Client: The target is an HMA domain-containing protein from Gilvibacter sp. SZ-19: MASSTAVNAQTSEQELTYVKVEVKGLACPFCAYGLEKKLKETDGVKNIKINVEEGIAYLTVLKSKKPAKKMLEKIVTDAGFTPSSIVFSENPFEMKDEN

The starting binder is an antibody Fv: VH: EVQLVESGGGLIQPGGSLRLSCVVSGFTIRFNRISWIRQAPGKGLEWVSVIFQLDATAYADSVKGRFTISRDSSQNTLYLQMNSLRAEDTAVYYCARENFYFDAWGQGTLVTVSS VL: DIQMTQSPSPLSASVGDRVTITCQASQDIRNYLNWYQQKPGKAPKLLIHDAKTLAAGVPSRFSGSGSGTDFTFTISSLQPEDIATYYCQQDYEMITTFGGGTKVEIK

Predicted starting complex, target first:
Amino acid sequence: MASSTAVNAQTSEQELTYVKVEVKGLACPFCAYGLEKKLKETDGVKNIKINVEEGIAYLTVLKSKKPAKKMLEKIVTDAGFTPSSIVFSENPFEMKDEN
Amino acid sequence: EVQLVESGGGLIQPGGSLRLSCVVSGFTIRFNRISWIRQAPGKGLEWVSVIFQLDATAYADSVKGRFTISRDSSQNTLYLQMNSLRAEDTAVYYCARENFYFDAWGQGTLVTVSS
Amino acid sequence: DIQMTQSPSPLSASVGDRVTITCQASQDIRNYLNWYQQKPGKAPKLLIHDAKTLAAGVPSRFSGSGSGTDFTFTISSLQPEDIATYYCQQDYEMITTFGGGTKVEIK
């Protein structure tokens, strides 16, 4: 029975979690720039990719600083859009490749 | 590995046209903003144009109406069509990927506009 | 367009000196201000983003400060490898602009 206690003096500092944020009304690539900037201000966010055609923002965040669902909803609303769905995952979401 | 490689530069007379290419690898063009940024000899950096999803484009005032940015996603290639070239368009032209900031740049291709 | 005014240019300093470069925006850009280093013959390299945040792998002698319209970039102790031109850049808008650059030389 190995305890899940930290074997390092440091905690899980680079561990990531992934967020899929569905956004209604996201049809303008220039408007997506503003949403990206507001999401980037969230502490712990390491990467953002927005698929404008899908209306989905894909976030990579530090697990230790995972933003609350309500915080993300407020950010989307403050950016002028309507949040639809927010899903967290331990594995990266697959973005649709449109070639 | 992320790479951007520019080509198509050269010597051209005022009023002429050139098309620059930027071949990318290690990422797809669609989900990244990719810009042309130029630097005249001995001068500073000047942003020229950007392309993003759904063919969203923007241009610096100095090139509007003369330059057209475009892409061919099947070839992972970005283009800059430069028409009505002027002496002040003489510069090294870089293509650069924006991922929060310009985190990957090509080596540049020189365009010289001179009679 | 948002204009970025950068000073001084050029700048000469000795190894070990504290170097300060300023950048002024023509309008409030909050903290959406980045700093790049460009060595001769090379493409620019990001040093600082969002006014104050060091990019990965950037030595701690580099720092940035400011918000709104007035921004400062500092090298706390100039090293020989810091000979380069430094540019500020606003990305408050998608139509981005760069400062005119500050060439830093060792005297």
């Amino acid at each position: 029975m190995a305890s899940s206690t930290a074997v390092n003096a440091q905690t899980s500092e680079q561990e990531l979690t992934y967020v899929k944020v569905e956004v209604k009304g996201l049809a303008c690539p220039f408007c997506a720039y503003g949403l990206e900037k507001k999401l980037k201000e969230t502490d712990g966010v390491k990467n953002i990719k927005i698929n404008v055609e899908e209306g989905i923002a894909y976030l990579t965040v530090l697990k230790s600083k995972k933003p609350a669902k309500k915080m993300l909803e407020k950010i989307v609303t403050d950016a002028g859009f309507t949040p639809s769905s927010i899903v967290f995952s331990e594995n990266p979401f697959e973005m649709k490749d449109e070639n | 590995e992320v790479q951007l490689v520019e080509s198509g530069g050269g010597l051209i007379q005022p009023g002429g046209s050139l098309r620059l290419s930027c071949v990318v690898s290690g990422f797809t063009i669609r989900f990244n903003r990719i810009s042309w940024i130029r630097q005249a000899p001995g001068k500073g950096l000047e942003w020229v144009s950007v392309i993003f999803q759904l063919d969203a484009t923007a241009y610096a005032d100095s090139v509007k109406g003369r330059f057209t940015i475009s892409r061919d996603s099947s070839q992972n290639t970005l283009y800059l069509q430069m028409n009505s070239l002027r002496a002040e368009d003489t510069a090294v032209y870089y293509c650069a990927r924006e991922n929060f900031y310009f985190d990957a740049w090509g080596q540049g291709t020189l365009v010289t506009v001179s009679s | 367009d948002i204009q970025m005014t950068q000073s001084p240019s050029p700048l000469s300093a000795s190894v070990g000196d504290r170097v300060t470069i300023t950048c002024q925006a023509s309008q409030d850009i909050r903290n959406y201000l980045n700093w790049y280093q460009q060595k001769p013959g090379k493409a620019p390299k990001l040093l600082i983003h969002d006014a104050k945040t060091l990019a990965a792998g950037v030595p701690s002698r580099f720092s940035g400060s400011g918000s709104g319209t007035d921004f400062t970039f500092t090298i706390s102790s100039l090293q020989p490898e810091d000979i380069a031109t430094y540019y500020c850049q606003q990305d408050y808008e998608m139509i981005t602009t760069f400062g005119g650059g500050t060439k830093v030389e060792i005297k």

Where do they meet?

Consultant: On a helical face spanning target Pro29 to Glu41, a strand and loop from Lys46 to Glu53, and the C-terminal tail. H: and L: mark the binder's heavy and light chains, and unprefixed residues are the target's. Numbering is sequential along each chain. All structures and outcomes here come from computation, and none is a measurement.

Client: What happens in the opening round, with H:p.Asn99Gln/L:p.Tyr32Arg/L:p.Glu93Phe?

Consultant: It is strongly disfavored by the calculation, so the start remains the running best. L:Tyr32 in CDR-L1 lies against Lys37 and hydrogen-bonds to Glu41, the backbone of L:Glu93 in CDR-L3 bonds to Tyr33, and H:Asn99 in CDR-H3 grazes the strand. Arginine might be repelled by Lys37, but the variant has no reliable pose to confirm that.

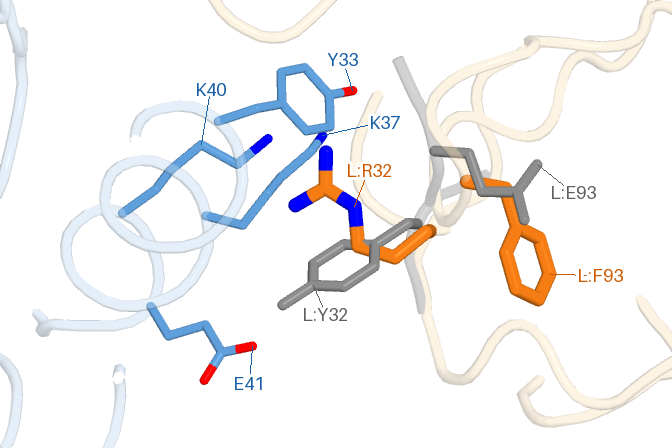
L:p.Tyr32Arg/L:p.Glu93Phe laid onto the earlier pose, with old side chains gray, new ones orange, and target Tyr33, Lys37, Lys40 and Glu41 blue. In every panel, a dashed line is a polar contact in that particular model; some don't hold up in repeat predictions, and the text doesn't count them.

Client: And H:p.Ala58Phe/H:p.Asn99Gln/L:p.Met94Val?

Consultant: The calculation strongly disfavors it. L:Met94 in CDR-L3 rests on the Phe30 and Tyr33 rings, while H:Ala58 in CDR-H2 has no steady contact. Valine may be too short for those rings, although the variant cannot be placed confidently and also repeats the glutamine substitution.

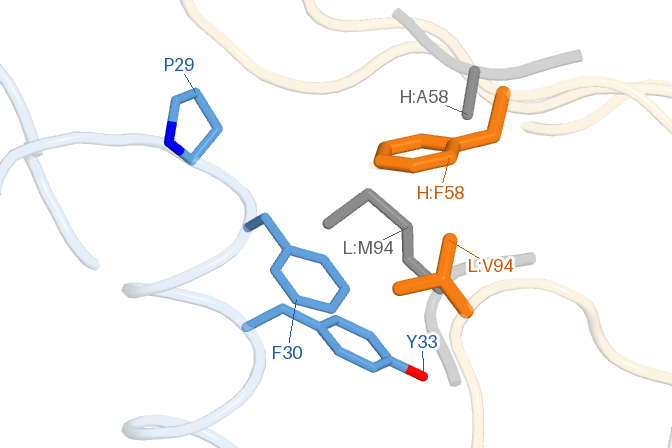
H:p.Ala58Phe/L:p.Met94Val beside target Pro29, Phe30 and Tyr33.

Client: How does H:p.Leu54Gly/H:p.Phe100Tyr/L:p.Arg30Leu fare?

Consultant: It is heavily disfavored, with no dependable pose. Glycine removes the CDR-H2 side chain covering Pro29 and Val52, and leucine cannot keep the CDR-L1 salt bridge to Glu41. Tyrosine adds a hydroxyl where H:Phe100 of CDR-H3 sits between helix and strand. Any of these could contribute.

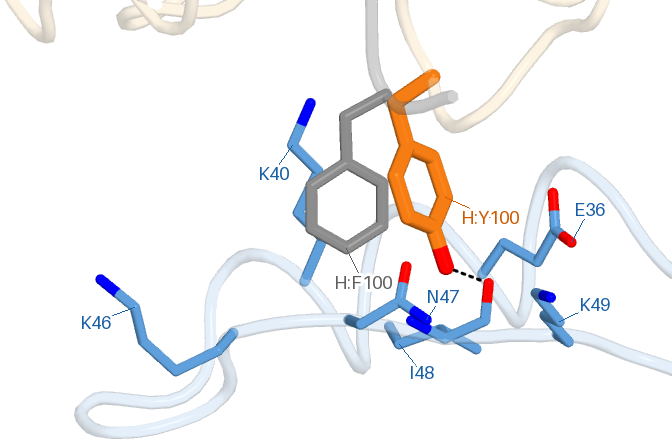
H:p.Phe100Tyr among target Glu36, Lys40 and Lys46 to Lys49.

Client: What about H:p.Leu54Ile/H:p.Thr57Val/L:p.Tyr32His?

Consultant: This set is favored by the calculation and becomes the running best. L:His32 keeps tyrosine's Lys37 contact and Glu41 hydrogen bond, and both it and L:Arg30 now nestle against Glu41. H:Ile54 keeps Val52 and trades Pro29 for Glu53, while H:Val57 only brushes Phe30, as threonine does. A smaller polar ring may fit the charged helix better, but the credit cannot be divided.

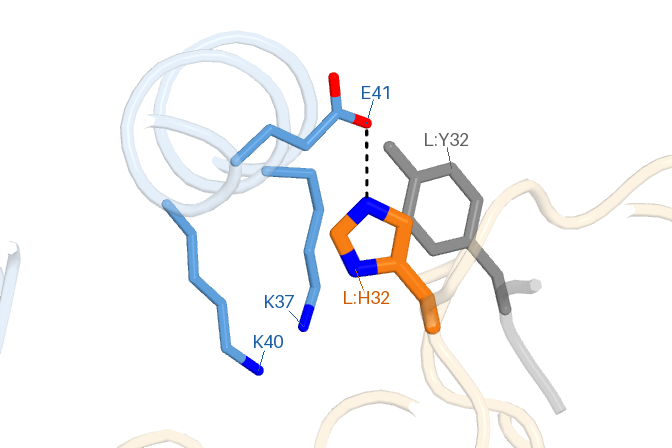
L:p.Tyr32His with target Lys37, Lys40 and Glu41.

Client: What comes of H:p.Arg33Phe/H:p.Ala58Leu/L:p.Met94Leu?

Consultant: It is disfavored by a wide margin. All three new side chains touch Phe30, but replacing H:Arg33 in CDR-H1 removes its salbridge partner from Glu36, and the L:Glu93 backbone bond to Tyr33 also goes. Extra hydrophobic contact plausibly fails to repay those polar losses, though no substitution is isolated.

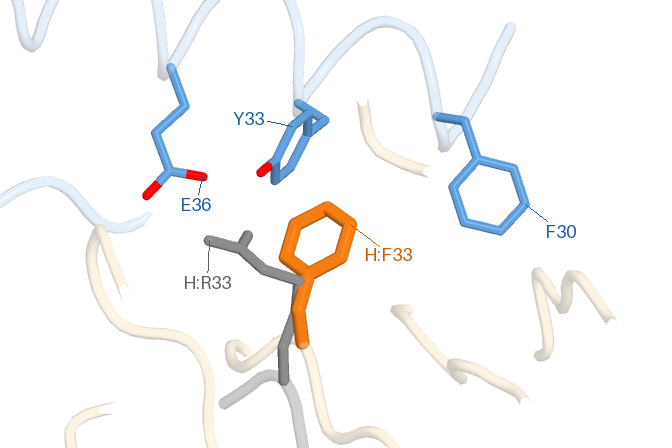
H:p.Arg33Phe near target Phe30, Tyr33 and Glu36.

Client: And the round with H:p.Phe31Asp/H:p.Phe100Met/L:p.His32Asn?

Consultant: The calculation disfavors it. H:Asp31 in CDR-H1 gives up the ring's contact with Asn51. H:Met100 still reaches Asn47 and Ile48 but loses the backbone bond to Lys40, and L:Asn32 bonds to Lys40 instead of Glu41. H:Gln53 also loses its bonds to the Ile50 and Val52 backbone, so the cost looks widely spread.

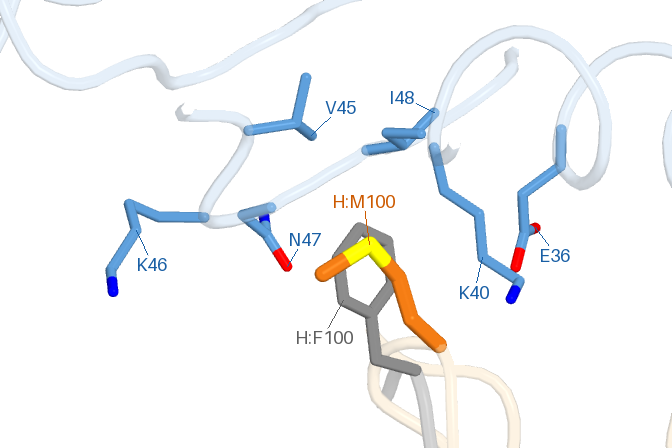
H:p.Phe100Met with target Lys40, Val45, Asn47 and Ile48.

Client: Where does H:p.Ile54Trp/H:p.Asn99His/L:p.Asp91Ile land?

Consultant: It is sharply disfavored, and no trustworthy pose emerges. In the running best, L:Asp91 of CDR-L3 forms salt bridges with Lys37 and Lys40, H:Asn99 bonds to Lys49, and H:Ile54 lies against Val52 and Glu53. Tryptophan's bulk, a disturbed hydrogen bond or a nonpolar group beside two lysines could each be responsible.

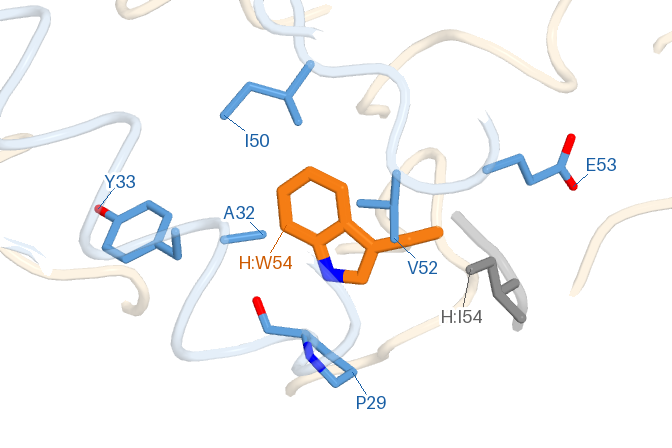
H:p.Ile54Trp amid target Pro29, Tyr33, Val52 and Glu53.

Client: How about H:p.Ile54Val/H:p.Glu98Val/H:p.Phe100Val?

Consultant: The calculation disfavors this strongly too, leaving the pose uncertain. Valine shortens H:Ile54, removes the charge of H:Glu98 in CDR-H3 near Tyr33 and Lys37, and replaces a ring spanning Lys40 and the strand. It may surrender reach while offering no polar bonds in return.

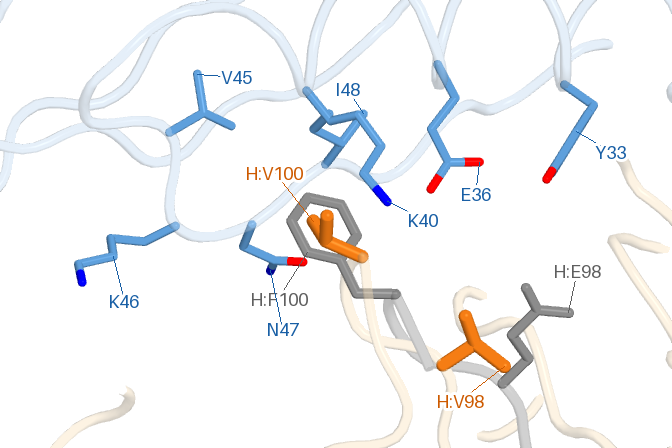
H:p.Glu98Val/H:p.Phe100Val facing target Tyr33, Glu36, Lys40 and Val45 to Ile48.

Client: What does H:p.Phe100Asn do alone?

Consultant: It is favored by the calculation and carried forward. The backbone bond to Lys40 stays, and the amide adds hydrogen bonds to Glu36, Asn47 and the Ile48 backbone. Neighboring H:Asn99 gains a bond to Asn47, although H:Gln53 loses one to Val52. The inference is that this groove prefers a compact donor and acceptor to a ring that merely covers its polar groups.

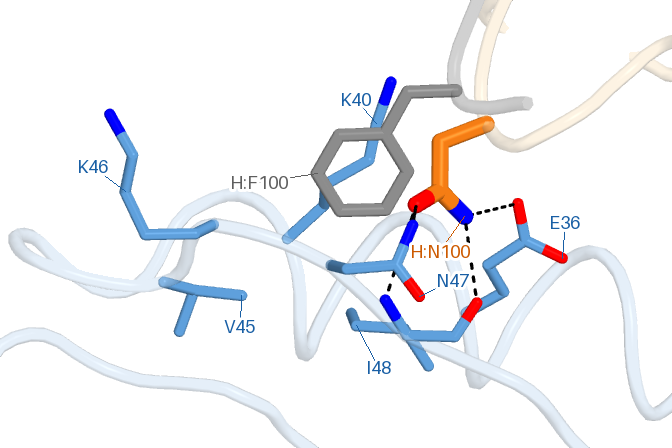
H:p.Phe100Asn with target Glu36, Lys40, Asn47 and Ile48.

Client: And H:p.Arg30Gly/L:p.Asn31Gly/L:p.Asp50Glu?

Consultant: The calculation is indifferent, so the running best stands. H:Arg30 and L:Asn31, each in its chain's first CDR, only skim Asp97 and Glu41 respectively, so glycine probably has little to lose. In CDR-L2, the longer L:Glu50 preserves the salt bridge to Lys40.

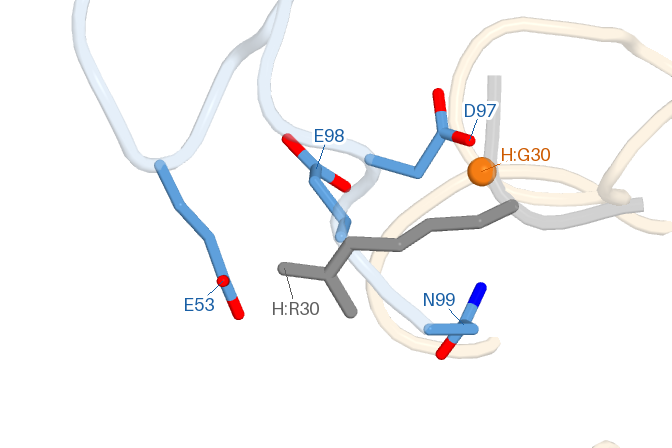
H:p.Arg30Gly near target Glu53, Asp97, Glu98 and Asn99.

Client: What is the verdict on H:p.Phe52Asp?

Consultant: Neither favored nor disfavored, and it is not kept. The CDR-H2 ring touches Pro29, Phe30 and Tyr33, whereas aspartate contacts Phe30 and bonds to its backbone. H:Val50 and H:Ala58 also close in on Phe30, which may help offset the missing ring.

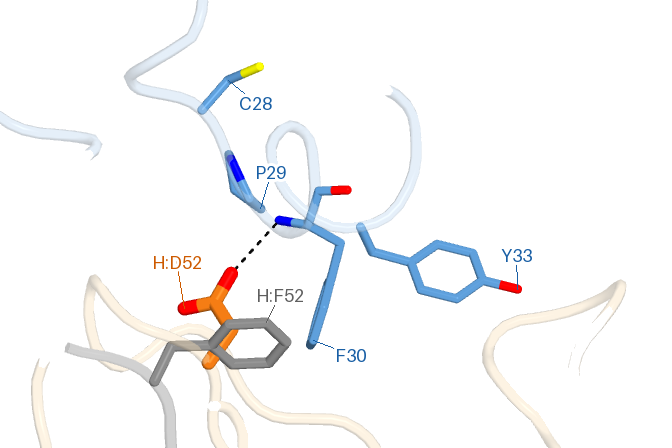
H:p.Phe52Asp beside target Cys28, Pro29, Phe30 and Tyr33.

Client: How does H:p.Glu98Phe compare?

Consultant: It is disfavored by the calculation. In the running best this glutamate hydrogen-bonds to Tyr33, while phenylalanine hardly reaches Tyr33 or Glu36. H:Asn99 loses its Lys49 bond and H:Asn100 its packing against Lys40, suggesting that the ring unsettles CDR-H3.

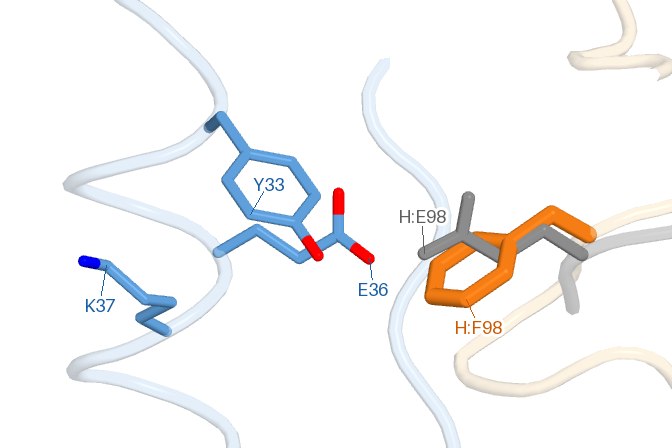
H:p.Glu98Phe with target Tyr33, Glu36 and Lys37.

Client: And L:p.Asp91Asn?

Consultant: It comes out about level, and aspartate stays. The salt bridge to Lys37 disappears, but this residue's backbone still bonds to Tyr33 and Lys37. Its charge therefore seems dispensable when a similarly shaped polar group takes over.

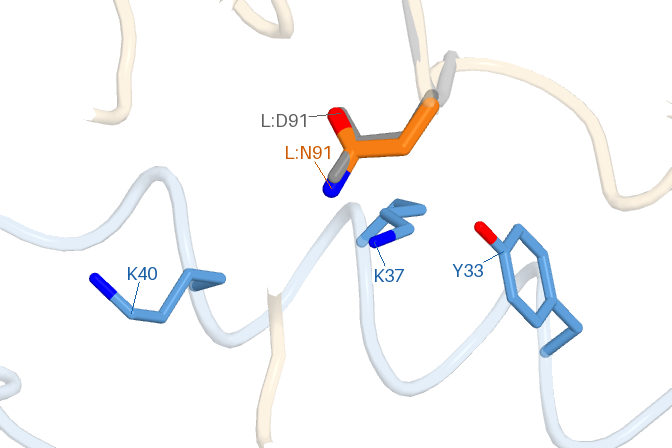
L:p.Asp91Asn facing target Tyr33, Lys37 and Lys40.

Client: What about H:p.Asn32Tyr?

Consultant: The calculation has no real preference, so the running best is unchanged. This CDR-H1 position swaps a hydrogen bond to Lys49 for packing against it, and H:Asn99 loses its Lys49 bond too. A ring along lysine's hydrocarbon stem may roughly compensate.

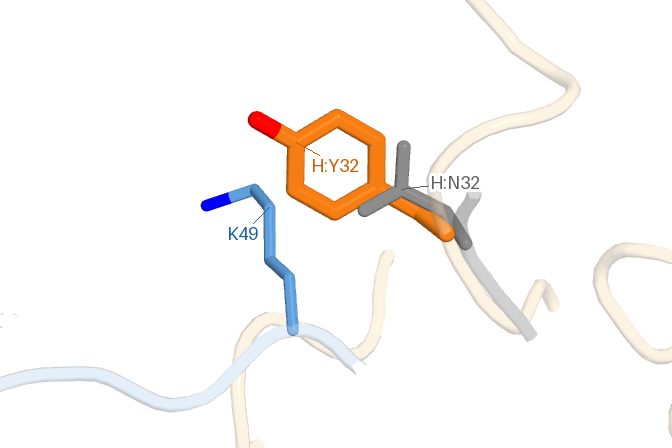
H:p.Asn32Tyr beside target Lys49.

Client: How does H:p.Phe31Leu/L:p.Glu93Thr/L:p.Met94Leu fare?

Consultant: Favored by the calculation, it becomes the running best. H:Leu31 keeps Asn51 and Asp97 but releases Met95. L:Thr93 regains a backbone bond to Tyr33, and L:Leu94 covers Phe30 and Tyr33 as methionine does. Elsewhere, H:Thr28 meets Asp97 and H:Gln53 recovers its bond to Val52. The loops may simply seat better, with no single substitution clearly responsible.

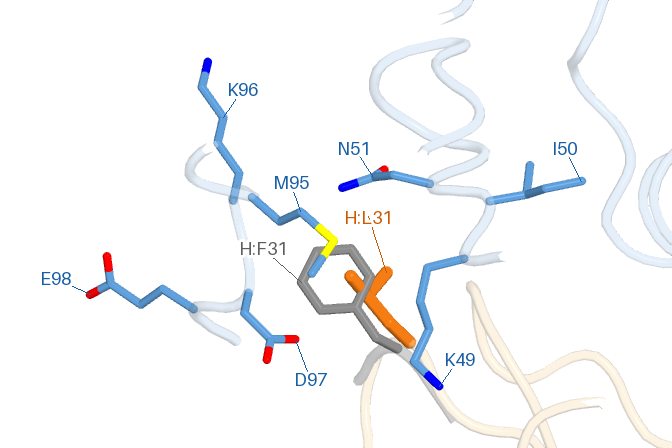
H:p.Phe31Leu among target Asn51, Met95 and Asp97.

Client: And H:p.Glu98Asp?

Consultant: The calculation strongly disfavors it and finds no convincing pose. H:Glu98 now makes only glancing contact with Tyr33 and Lys37, so the contacts do not explain why one methylene matters so much. A role in shaping CDR-H3 is possible.

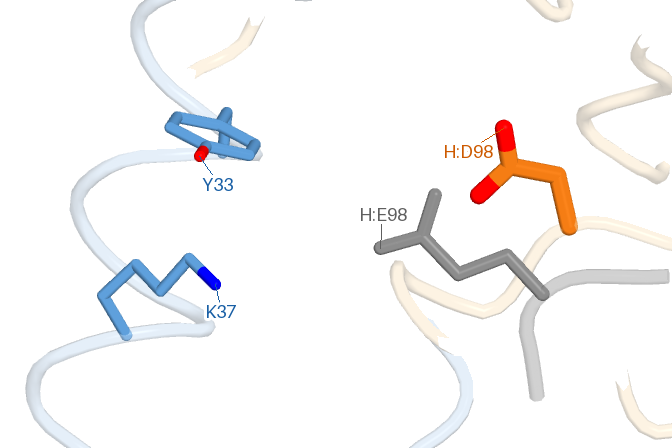
H:p.Glu98Asp near target Tyr33 and Lys37.

Client: Which design is best overall?

Consultant: The one carrying H:p.Phe31Leu/H:p.Leu54Ile/H:p.Thr57Val/H:p.Phe100Asn and L:p.Tyr32His/L:p.Glu93Thr/L:p.Met94Leu. It is strongly favored over the start, and its predicted interface is confident.

Its sequence is: VH: EVQLVESGGGLIQPGGSLRLSCVVSGFTIRLNRISWIRQAPGKGLEWVSVIFQIDAVAYADSVKGRFTISRDSSQNTLYLQMNSLRAEDTAVYYCARENNYFDAWGQGTLVTVSS VL: DIQMTQSPSPLSASVGDRVTITCQASQDIRNHLNWYQQKPGKAPKLLIHDAKTLAAGVPSRFSGSGSGTDFTFTISSLQPEDIATYYCQQDYTLITTFGGGTKVEIK

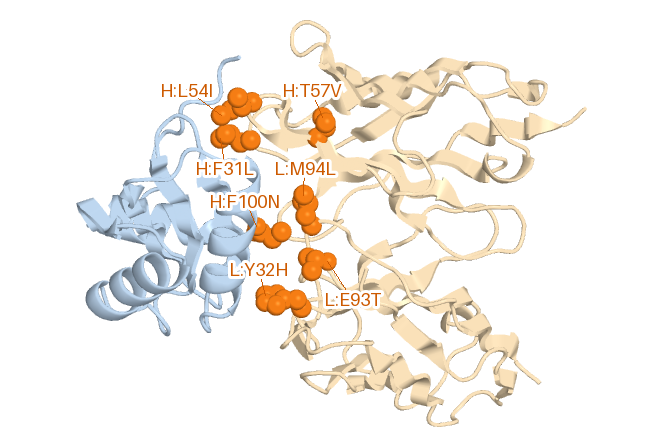
The whole final complex, with the target pale blue, the binder pale orange and side chains that differ from the start as orange spheres.

Client: So what does this target want from a binder?

Consultant: Between helix and strand, the predictions favor compact hydrogen-bonding side chains. H:Asn100 is the clearest case, joined along the strand by H:Asn99, H:Asn32 and H:Gln53. On the charged helix, the favored design pairs H:Arg33 with Glu36, L:Arg30 and L:His32 with Glu41, and an acid at L:50 with Lys40. Hydrophobic H:Ile54 and L:Leu94 cover Pro29, Val52, Phe30 and Tyr33, while the CDR-L3 backbone bonds to Tyr33 and Lys37.

The predictions tolerate aspartate at H:52, tyrosine at H:32 and asparagine at L:91. They favor keeping H:Glu98 despite its sparse contacts, since every replacement tried loses ground. With less certainty, because those substitutions come in groups, they argue against glycine or tryptophan at H:54 and against trading the helix's charged partners for hydrophobic side chains.